The target is UPF0147 protein QT00_C0002G0402, possibly a single domain of it: MCMQLVNNMEMDEINRLLDEINEDRTVPRNIRNLVQEAKNNLNGKQELPVRINSAISILDEVSNDSNIPIYSRTQIWNIVSMLEVMNERAKV

The starting binder is a nanobody: EVQLVESGGGLVQAGGSLRLSCAASGSIFGILVMGWYRQAPGKQRVVVASISEEGVIWYSNSVKGRFTISRDNAKNTVYLQMNSLKPEDTAVYYCWLRIKGRGNYWGQGTQVTVSS

This is the structural model for those sequences.
């Protein structure tokens, strides 16, 4: 199995969830900009673990921002947890 | 330390219902969010429904209107009522919680199989 192909399929779902936040007009622009930065890093040219950890770092910061709507904070925690699952080796 | 005890999975015909339960115990101070993930064959484990410590509920679009998450804070137990089940809902369902500064904790998973 091609591990790179499997990760790309998983990445599509995470990117869709990030887009839900970016398209939500109740989310302040500065927060949407940070979410887009996380998305850009996630889909960048670095090694996959570097991309995932960079995205997690930004999203953790976003989740602690006092201006984040409470619903969006929950969305961020869902996404961070999915990224951590992707980053870990298969543990069950 | 942290224990998640799941129940309620099984085999059900399309259109049917199942109710999943998960009790959390142990060192669970600082829970940010609890909920349910699922993993279908060949796919990644994805969030289905979550409920934050503040009571904020989130559903994926694929289950919205059919699934209901609830939480008994006194028992640290989360429930997932699954109605109008479809074959596409077939997956291993994992109870999950995230604790501030400590990361994710998972149940062992329970198989839900929806036959047509």
């Amino acid at each position: 199995m091609c591990m790179q192909l499997v990760n790309n399929m998983e990445m599509d779902e995470i990117n869709r969830l990030l887009d839900e936040i970016n398209e939500d007009r109740t989310v302040p622009r500065n927060i949407r900009n940070l979410v887009q930065e996380a998305k850009n890093n996630l889909n960048g040219k670095q090694e996959l673990p570097v991309r995932i950890n960079s995205a997690i770092s930004i999203l953790d910061e976003v989740s602690n921002d006092s201006n984040i709507p409470i619903y969006s904070r929950t969305q961020i925690w869902n996404i961070v947890s999915m990224l951590e699952v992707m980053n870990e080796r298969a543990k069950v | 330390e942290v224990q998640l005890v799941e129940s309620g999975g099984g085999l059900v015909q399309a259109g049917g219902s199942l109710r999943l339960s998960c009790a959390a115990s142990g060192s669970i101070f600082g829970i940010l969010v609890m909920g349910w993930y699922r993993q279908a064959p060949g796919k990644q484990r994805v969030v289905v429904a979550s409920i934050s410590e503040e009571g904020v509920i989130w559903y994926s679009n694929s289950v919205k209107g059919r699934f209901t998450i609830s939480r008994d804070n006194a028992k640290n137990t989360v429930y997932l009522q699954m109605n109008s089940l479809k074959p596409e809902d077939t997956a291993v369902y994992y109870c999950w919680l995230r604790i501030k500064g400590r990361g994710n904790y998972w149940g062992q998973g329970t198989q839900v199989t929806v036959s047509s």

The site is a helical surface, mainly from the target's Ile70 to Arg89. The binder's CDR1 loop meets the target's Trp77, CDR2 covers Ile70, Tyr71, Arg73 and Asn78, and CDR3 reaches Ser81 and Glu84. Binder framework residues lie against the target's Met82 and Val85. Numbering runs sequentially along each chain, without an antibody scheme.

All structures and outcomes here come from computation, not from measurements of binding. Each step alters the running best, initially the starting binder, and is judged against it.

## Step 1: positions 52 and 104

What happens with aspartate in place of Ser52 and arginine in place of Asn104? Ser52 grazes the target's Thr74, while Asn104 hydrogen-bonds to its Ser81 and Glu84.

Result: The predicted effect is strongly negative, with no reliable placement of the binder. Arginine could complement Glu84 in charge but may be too long here; either substitution could be responsible.

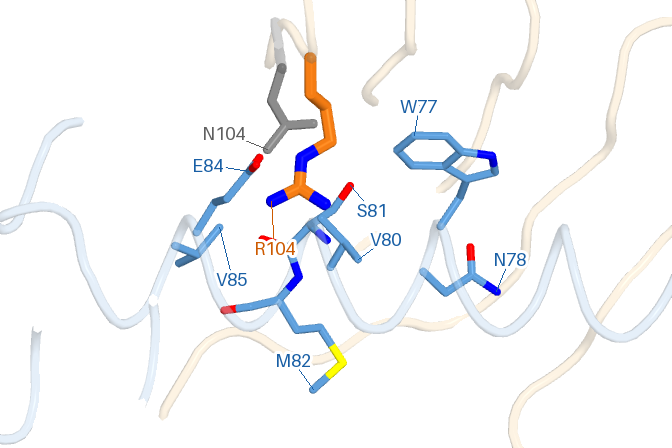
Arginine in place of Asn104, overlaid on the earlier pose near Ser81 and Glu84, with the old side chain gray, the new one orange and target residues blue. In every panel, a dashed line is a polar contact in that particular model; the discussion ignores those that don't recur across predictions.

## Step 2: positions 32 and 50

How does the binder fare with valine in place of Leu32 and alanine in place of Ser50? Leu32 rests on the target's Trp77, and Ser50 hydrogen-bonds to its Asn78.

Result: The pair has a strongly negative predicted effect and leaves the pose uncertain. Valine's shorter reach and the missing serine hydroxyl are both plausible causes.

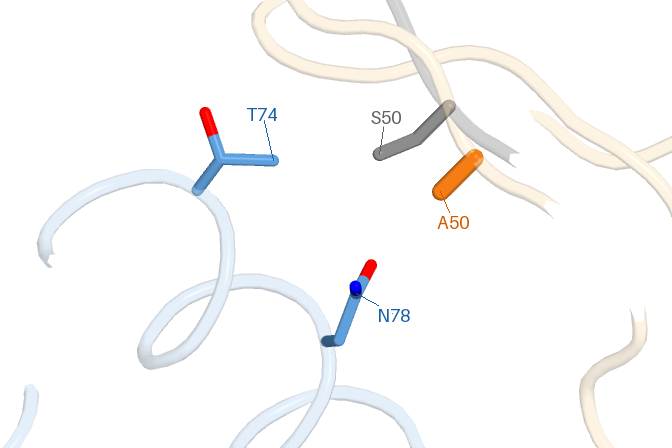
Alanine in place of Ser50, with the target's Thr74 and Asn78.

## Step 3: positions 33 and 57

What follows from asparagine in place of Val33 and phenylalanine in place of Ile57? Val33 lies against the target's Trp77, and Ile57 brushes its Tyr71.

Result: The predicted effect is negative. Asn33 keeps the Trp77 contact and adds a hydrogen bond to the target's Thr74 backbone, while Phe57 finds no lasting partner. Burying a polar amide may cost more than that bond repays, though Phe57 could also contribute.

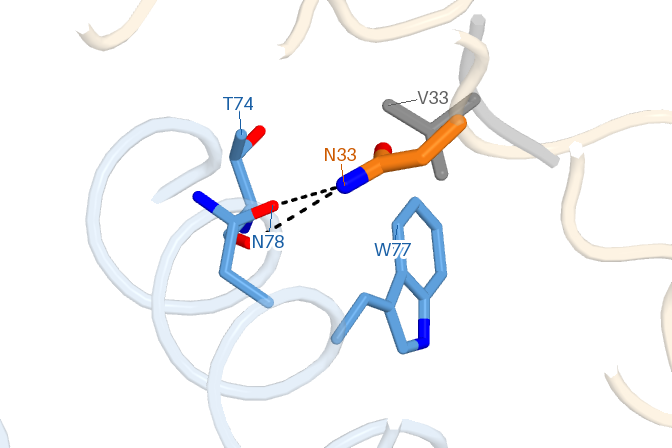
Asparagine in place of Val33, with the target's Thr74, Trp77 and Asn78.

## Step 4: positions 32 and 54

What about glutamate in place of Leu32 and tyrosine in place of Glu54? Leu32 contacts the target's Trp77, and Glu54 forms a salt bridge with its Arg73.

Result: The predicted effect is positive, and both substitutions enter the running best. Glu32 still lies on Trp77 and now hydrogen-bonds to it. Tyr54 spreads across the target's Ile70, Arg73 and Trp77 and hydrogen-bonds to Arg73. Broader packing probably outweighs the lost salt bridge, but this step cannot divide the credit.

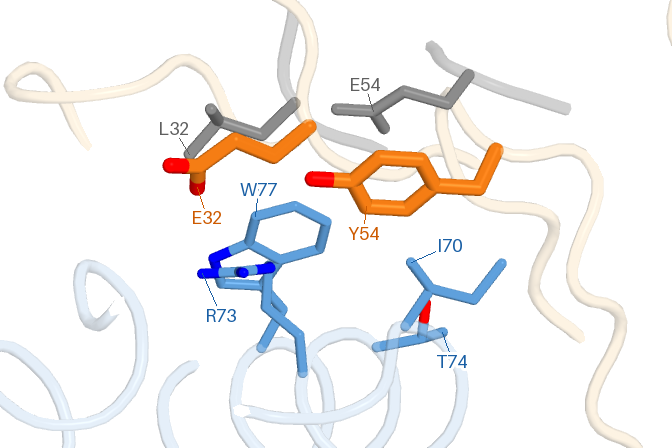
Tyrosine in place of Glu54 and glutamate in place of Leu32, with the target's Ile70, Arg73 and Trp77.

## Step 5: position 54

What does glutamate in place of Tyr54 do alone? The tyrosine covers the target's Ile70, Arg73 and Trp77.

Result: This reversal has a negative predicted effect. Glu54 restores the Arg73 salt bridge and touches Ile70 but misses Trp77, and the binder's Ser52 loses its hydrogen bond to the target's Thr74. Tyrosine therefore contributes in its own right, probably through its ring and by steadying the loop.

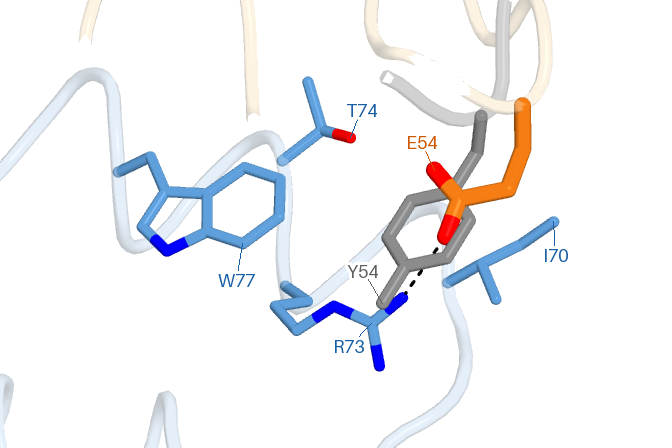
Glutamate in place of Tyr54, with the target's Ile70, Arg73 and Trp77.

## Step 6: positions 32 and 53

What changes with aspartate in place of both Glu32 and Glu53? Both glutamates lean on the target's Trp77, and Glu32 also hydrogen-bonds to it.

Result: The predicted effect is strongly negative, and no dependable pose emerges. Charge is preserved while each side chain loses a methylene, suggesting that reach matters at one or both positions.

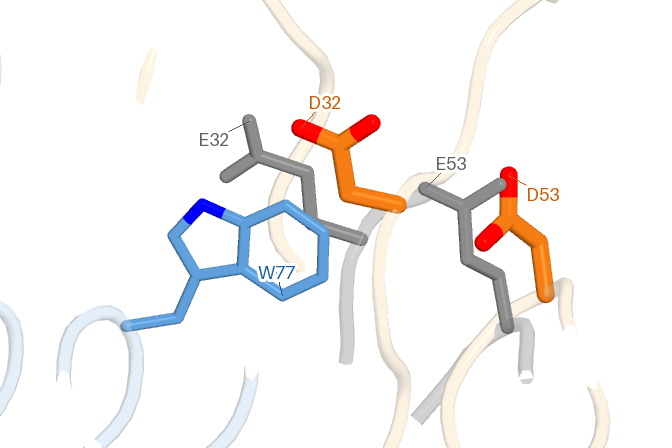
Aspartate in place of Glu32 and Glu53, with the target's Trp77.

## Step 7: position 104

How does serine in place of Asn104 compare? The asparagine hydrogen-bonds to the target's Ser81 and Glu84 and sits against Ser81.

Result: On its own, serine has a negative predicted effect. It keeps only the Glu84 bond, and the binder's Trp96 also loses a hydrogen bond to Ser81. A short hydroxyl side chain seems unable to span two partners as the amide does.

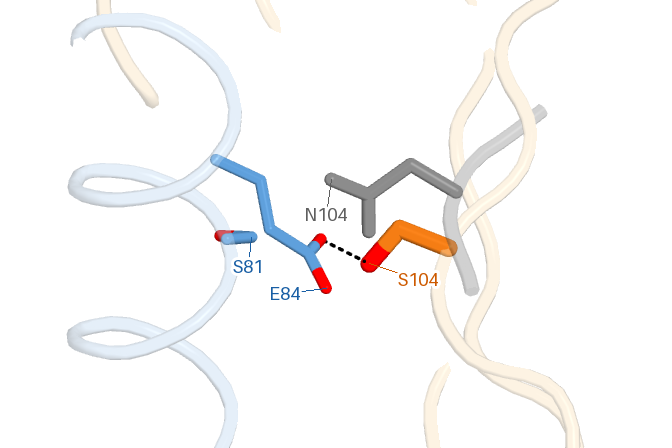
Serine in place of Asn104, with the target's Ser81 and Glu84.

## Step 8: positions 54 and 57

What comes of leucine in place of Tyr54 and alanine in place of Ile57? Tyr54 lies across the target's Ile70, Arg73 and Trp77; Ile57 only skims its Tyr71.

Result: Together they have a strongly negative predicted effect. Leu54 merely grazes Ile70, Ala57 remains marginal, and the binder's Glu32 and Ser52 lose hydrogen bonds. Leucine probably cannot replace a flat ring with a hydroxyl, although alanine may also loosen the loop.

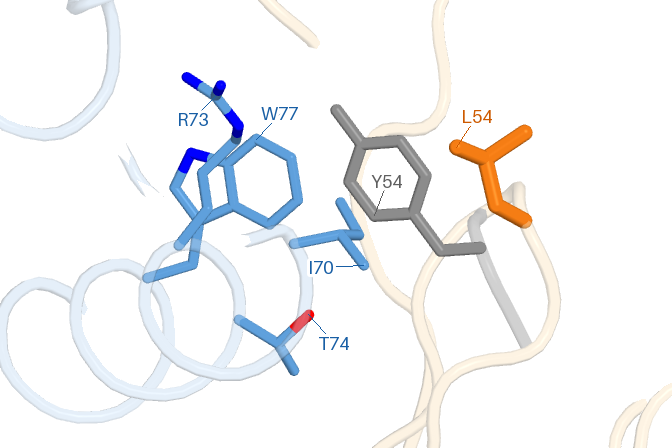
Leucine in place of Tyr54, with the target's Ile70, Arg73 and Trp77.

## Step 9: positions 32 and 53

And glutamine in place of Glu32, with tryptophan in place of Glu53? Both old residues touch the target's Trp77, Glu32 with a hydrogen bond.

Result: The predicted effect is negative. Gln32 stays against Trp77 without the bond, and Trp53 makes no persistent target contact despite its size. Either loss could explain the outcome.

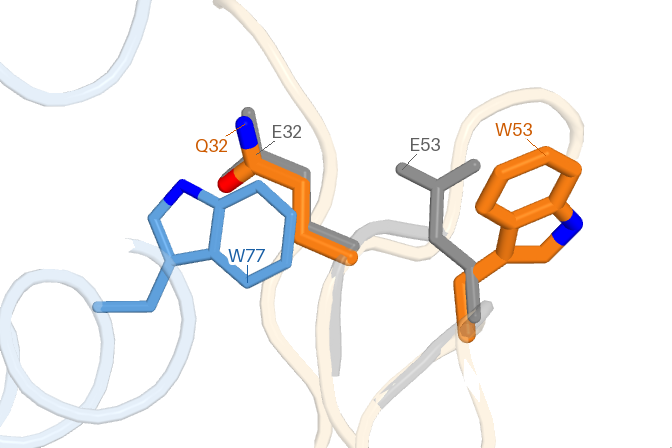
Glutamine in place of Glu32 and tryptophan in place of Glu53, with the target's Trp77.

## Step 10: positions 32 and 104

What if leucine in place of Glu32 accompanies serine in place of Asn104? Glu32 hydrogen-bonds to the target's Trp77, and Asn104 to its Ser81 and Glu84.

Result: Here the predicted effect is strongly negative. Leu32 offers Trp77 only packing, Ser104 bonds only to Glu84, and the binder's Tyr54 loses its bond to the target's Arg73. Serine alone costs less, so a polar tip at position 32 probably helps.

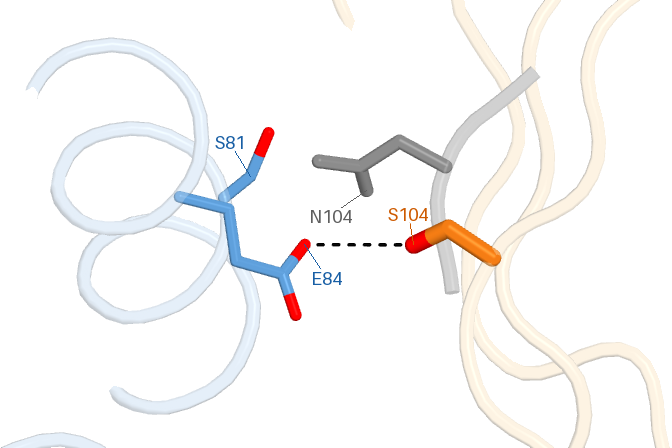
Serine in place of Asn104, with the target's Ser81 and Glu84.

## Step 11: positions 54 and 98

How do tryptophan in place of Tyr54 and asparagine in place of Arg98 fare? Tyr54 covers the target's Ile70, Arg73 and Trp77; Arg98 touches its Val80 and forms a salt bridge with its Glu84.

Result: A strongly negative predicted effect comes with an unresolved pose. Asparagine cannot make the salt bridge, and tryptophan is bulkier than tyrosine and lacks its hydroxyl. Either might disrupt the fit.

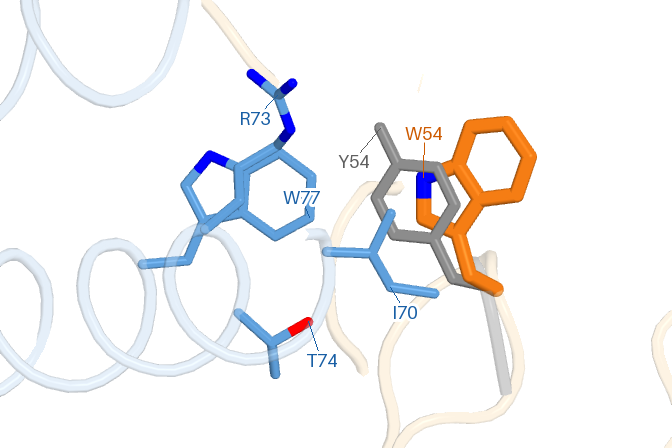
Tryptophan in place of Tyr54, overlaid on the earlier pose with the target's Ile70, Arg73 and Trp77.

## Step 12: positions 52 and 98

What happens with threonine in place of Ser52 and leucine in place of Arg98? Ser52 nestles against the target's Thr74 and Trp77, hydrogen-bonding to Thr74. Arg98 meets the target's Val80 and Glu84.

Result: The predicted effect is strongly negative, and the binder cannot be placed with confidence. Leucine removes the charge paired with Glu84, while threonine's extra methyl may crowd a tight spot.

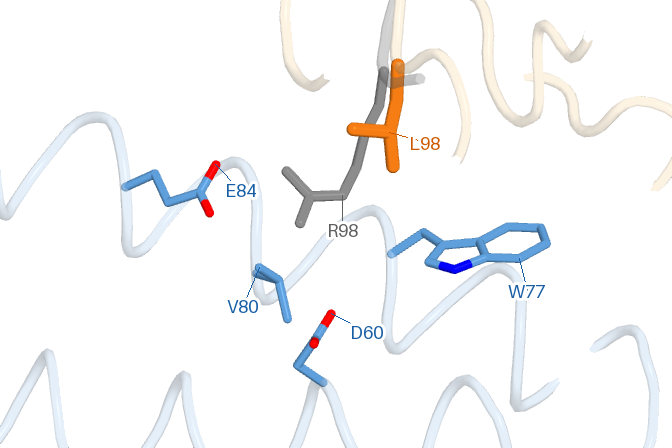
Leucine in place of Arg98, overlaid on the earlier pose with the target's Asp60, Trp77, Val80 and Glu84.

## Step 13: position 33

What does isoleucine in place of Val33 bring? The valine rests against the target's Trp77.

Result: The predicted effect is positive, and Ile33 joins the running best. It touches the same tryptophan, so the contacts alone do not explain the gain. Its extra carbon may fill the space beside the ring more snugly.

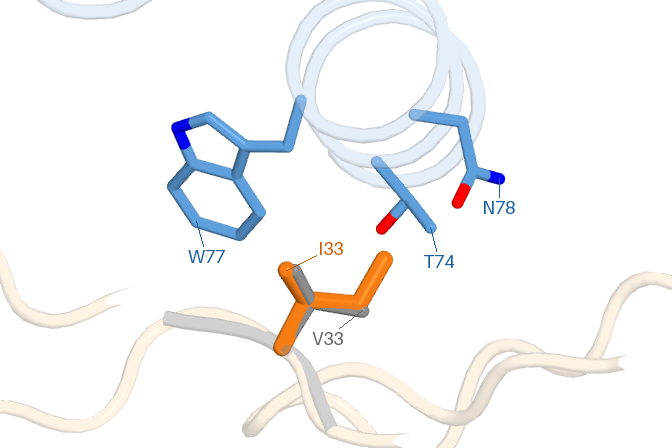
Isoleucine in place of Val33, with the target's Thr74, Trp77 and Asn78.

## Step 14: positions 53 and 54

What about aspartate in place of Glu53 and asparagine in place of Tyr54? Both old residues contact the target's Trp77, and Tyr54 also reaches its Ile70 and Arg73.

Result: For this pair, the predicted effect is strongly negative. Neither new residue holds a target contact, and the binder's Glu32 and Ser52 lose hydrogen bonds. The shorter side chains apparently fall short of the helix.

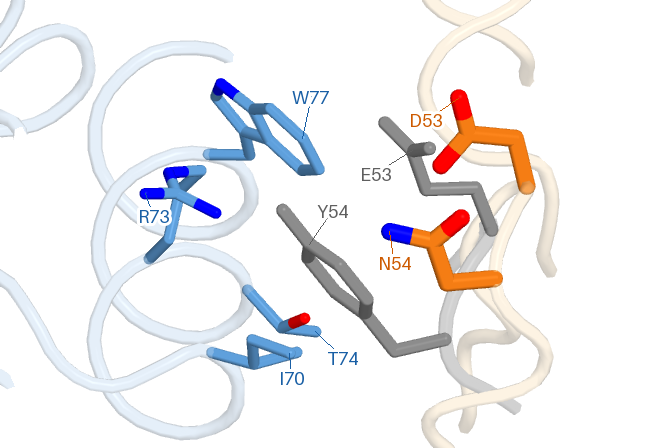
Asparagine in place of Tyr54 and aspartate in place of Glu53, with the target's Ile70, Arg73 and Trp77.

## Step 15: positions 32 and 54

What follows from leucine in place of Glu32 and glutamate in place of Tyr54, with Ile33 present? Glu32 hydrogen-bonds to the target's Trp77; Tyr54 spans its Ile70, Arg73 and Trp77.

Result: Restoring both starting residues has a strongly negative predicted effect. Leu32 only packs against Trp77, Glu54 only pairs with Arg73, and the binder's Ser52 leaves the target's Thr74. Ile33 does not appear to compensate for these losses.

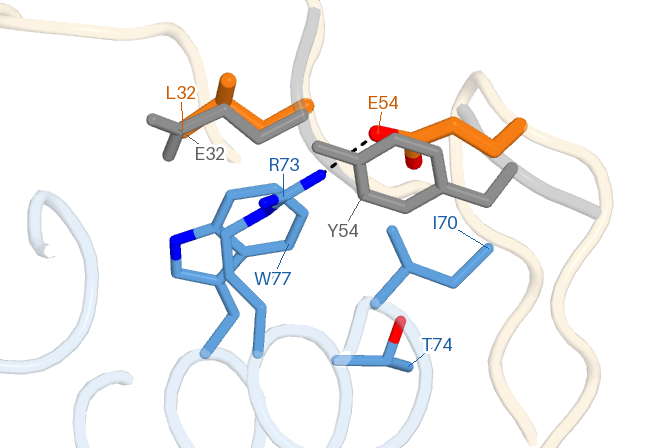
Glutamate in place of Tyr54 and leucine in place of Glu32, with the target's Ile70, Arg73 and Trp77.

## Step 16: positions 56 and 104

How does the binder respond to isoleucine in place of Val56 and aspartate in place of Asn104? Val56 sits among the target's Ile70, Tyr71 and Thr74; Asn104 hydrogen-bonds to its Ser81 and Glu84.

Result: The predicted effect is strongly negative, with no trustworthy pose. Aspartate lacks the amide's hydrogen-bond donor and probably repels Glu84, though isoleucine could also overfill its space.

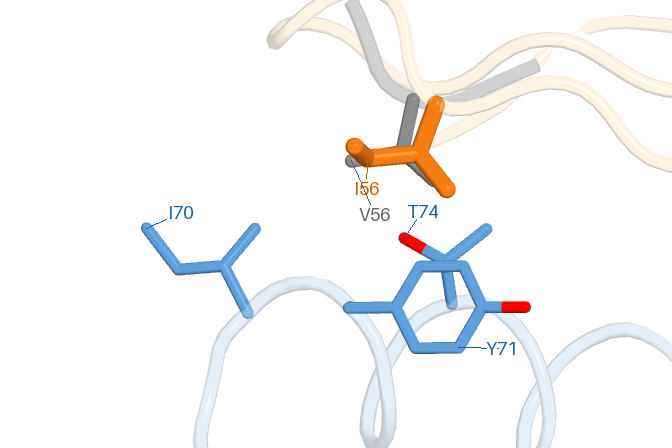
Isoleucine in place of Val56, with the target's Ile70, Tyr71 and Thr74.

## Step 17: position 54

What does valine in place of Tyr54 do? Tyrosine touches the target's Ile70, Arg73 and Trp77, hydrogen-bonding to Arg73.

Result: This single substitution has a strongly negative predicted effect. Val54 reaches only Ile70, and the binder's Ser52 and Glu53 both lose contact with Trp77. A small hydrophobic group seems insufficient to keep this loop seated.

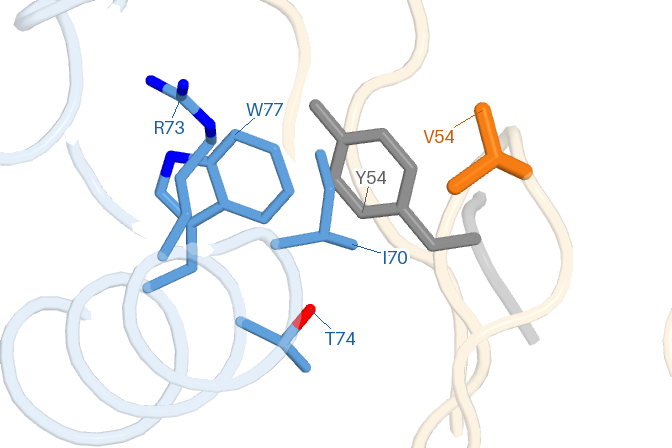
Valine in place of Tyr54, with the target's Ile70, Arg73 and Trp77.

## Step 18: positions 32 and 103

What comes of arginine in place of both Glu32 and Gly103? Glu32 lies on the target's Trp77 and hydrogen-bonds to it, while Gly103 has no regular target contact.

Result: The predicted effect is positive, and both arginines are kept. Arg32 stays on Trp77 but hydrogen-bonds to the target's Asn64 instead. Arg103 only brushes the target's Glu84, yet the binder's Asn104 gains backbone-mediated bonds with Ser81 and Glu84. Meanwhile, the binder's Arg98 and Lys100 lose links to the target's Asp60 and Asn64, respectively. Added positive charge may suit this acidic neighborhood, but neither arginine is tested alone.

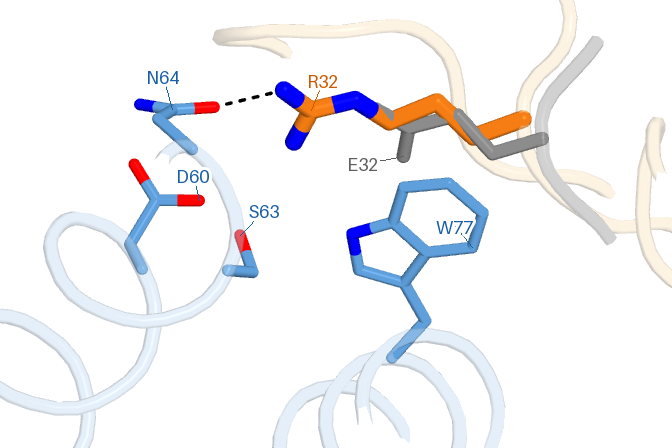
Arginine in place of Glu32, with the target's Asp60, Ser63, Asn64 and Trp77.

## What the target wants

The overall best design comes from step 18 and carries Arg32, Ile33, Tyr54 and Arg103: EVQLVESGGGLVQAGGSLRLSCAASGSIFGIRIMGWYRQAPGKQRVVVASISEYGVIWYSNSVKGRFTISRDNAKNTVYLQMNSLKPEDTAVYYCWLRIKGRRNYWGQGTQVTVSS

Its predicted interface is confident and ranks far above that of the starting binder.

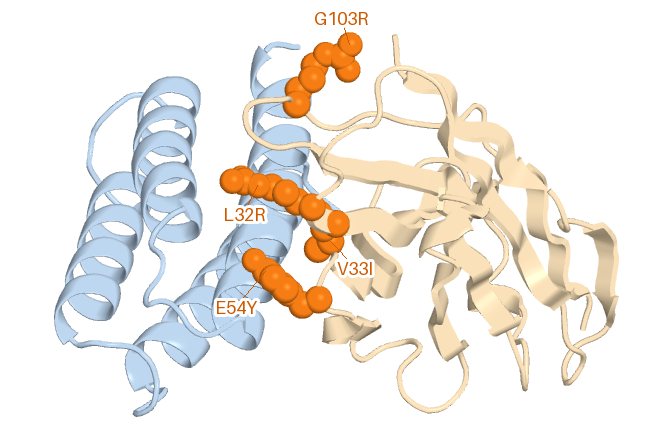
The whole final complex, with the target pale blue, the binder pale orange and side chains that differ from the start as orange spheres.

The predictions favor surrounding the target's Trp77. Isoleucine suits binder position 33, and position 32 seems to need a long side chain that packs on the ring and ends in a hydrogen-bonding group, as glutamate and arginine do. Tyrosine is the best residue tried at 54, joining the target's Ile70, Arg73 and Trp77. The favored design also keeps small serines at 50 and 52, bonded to the target's Asn78 and Thr74, with Glu53 and Val56 packing nearby, though these four are never varied alone.

At the target's Ser81 and Glu84, the predictions favor the binder's Asn104 for its bonds to both, alongside the Arg98 salt bridge to Glu84. The binder's Tyr37, Val47, Trp96 and Trp106 cover the target's Ser81, Met82 and Val85, but remain untested.

The predictions argue against glutamate or valine at 54 and serine at 104. Less certainly, since the evidence comes from paired substitutions, they discourage shortening residues 32 and 53, removing the charge at 98, and placing an acid at 104 beside the target's Glu84.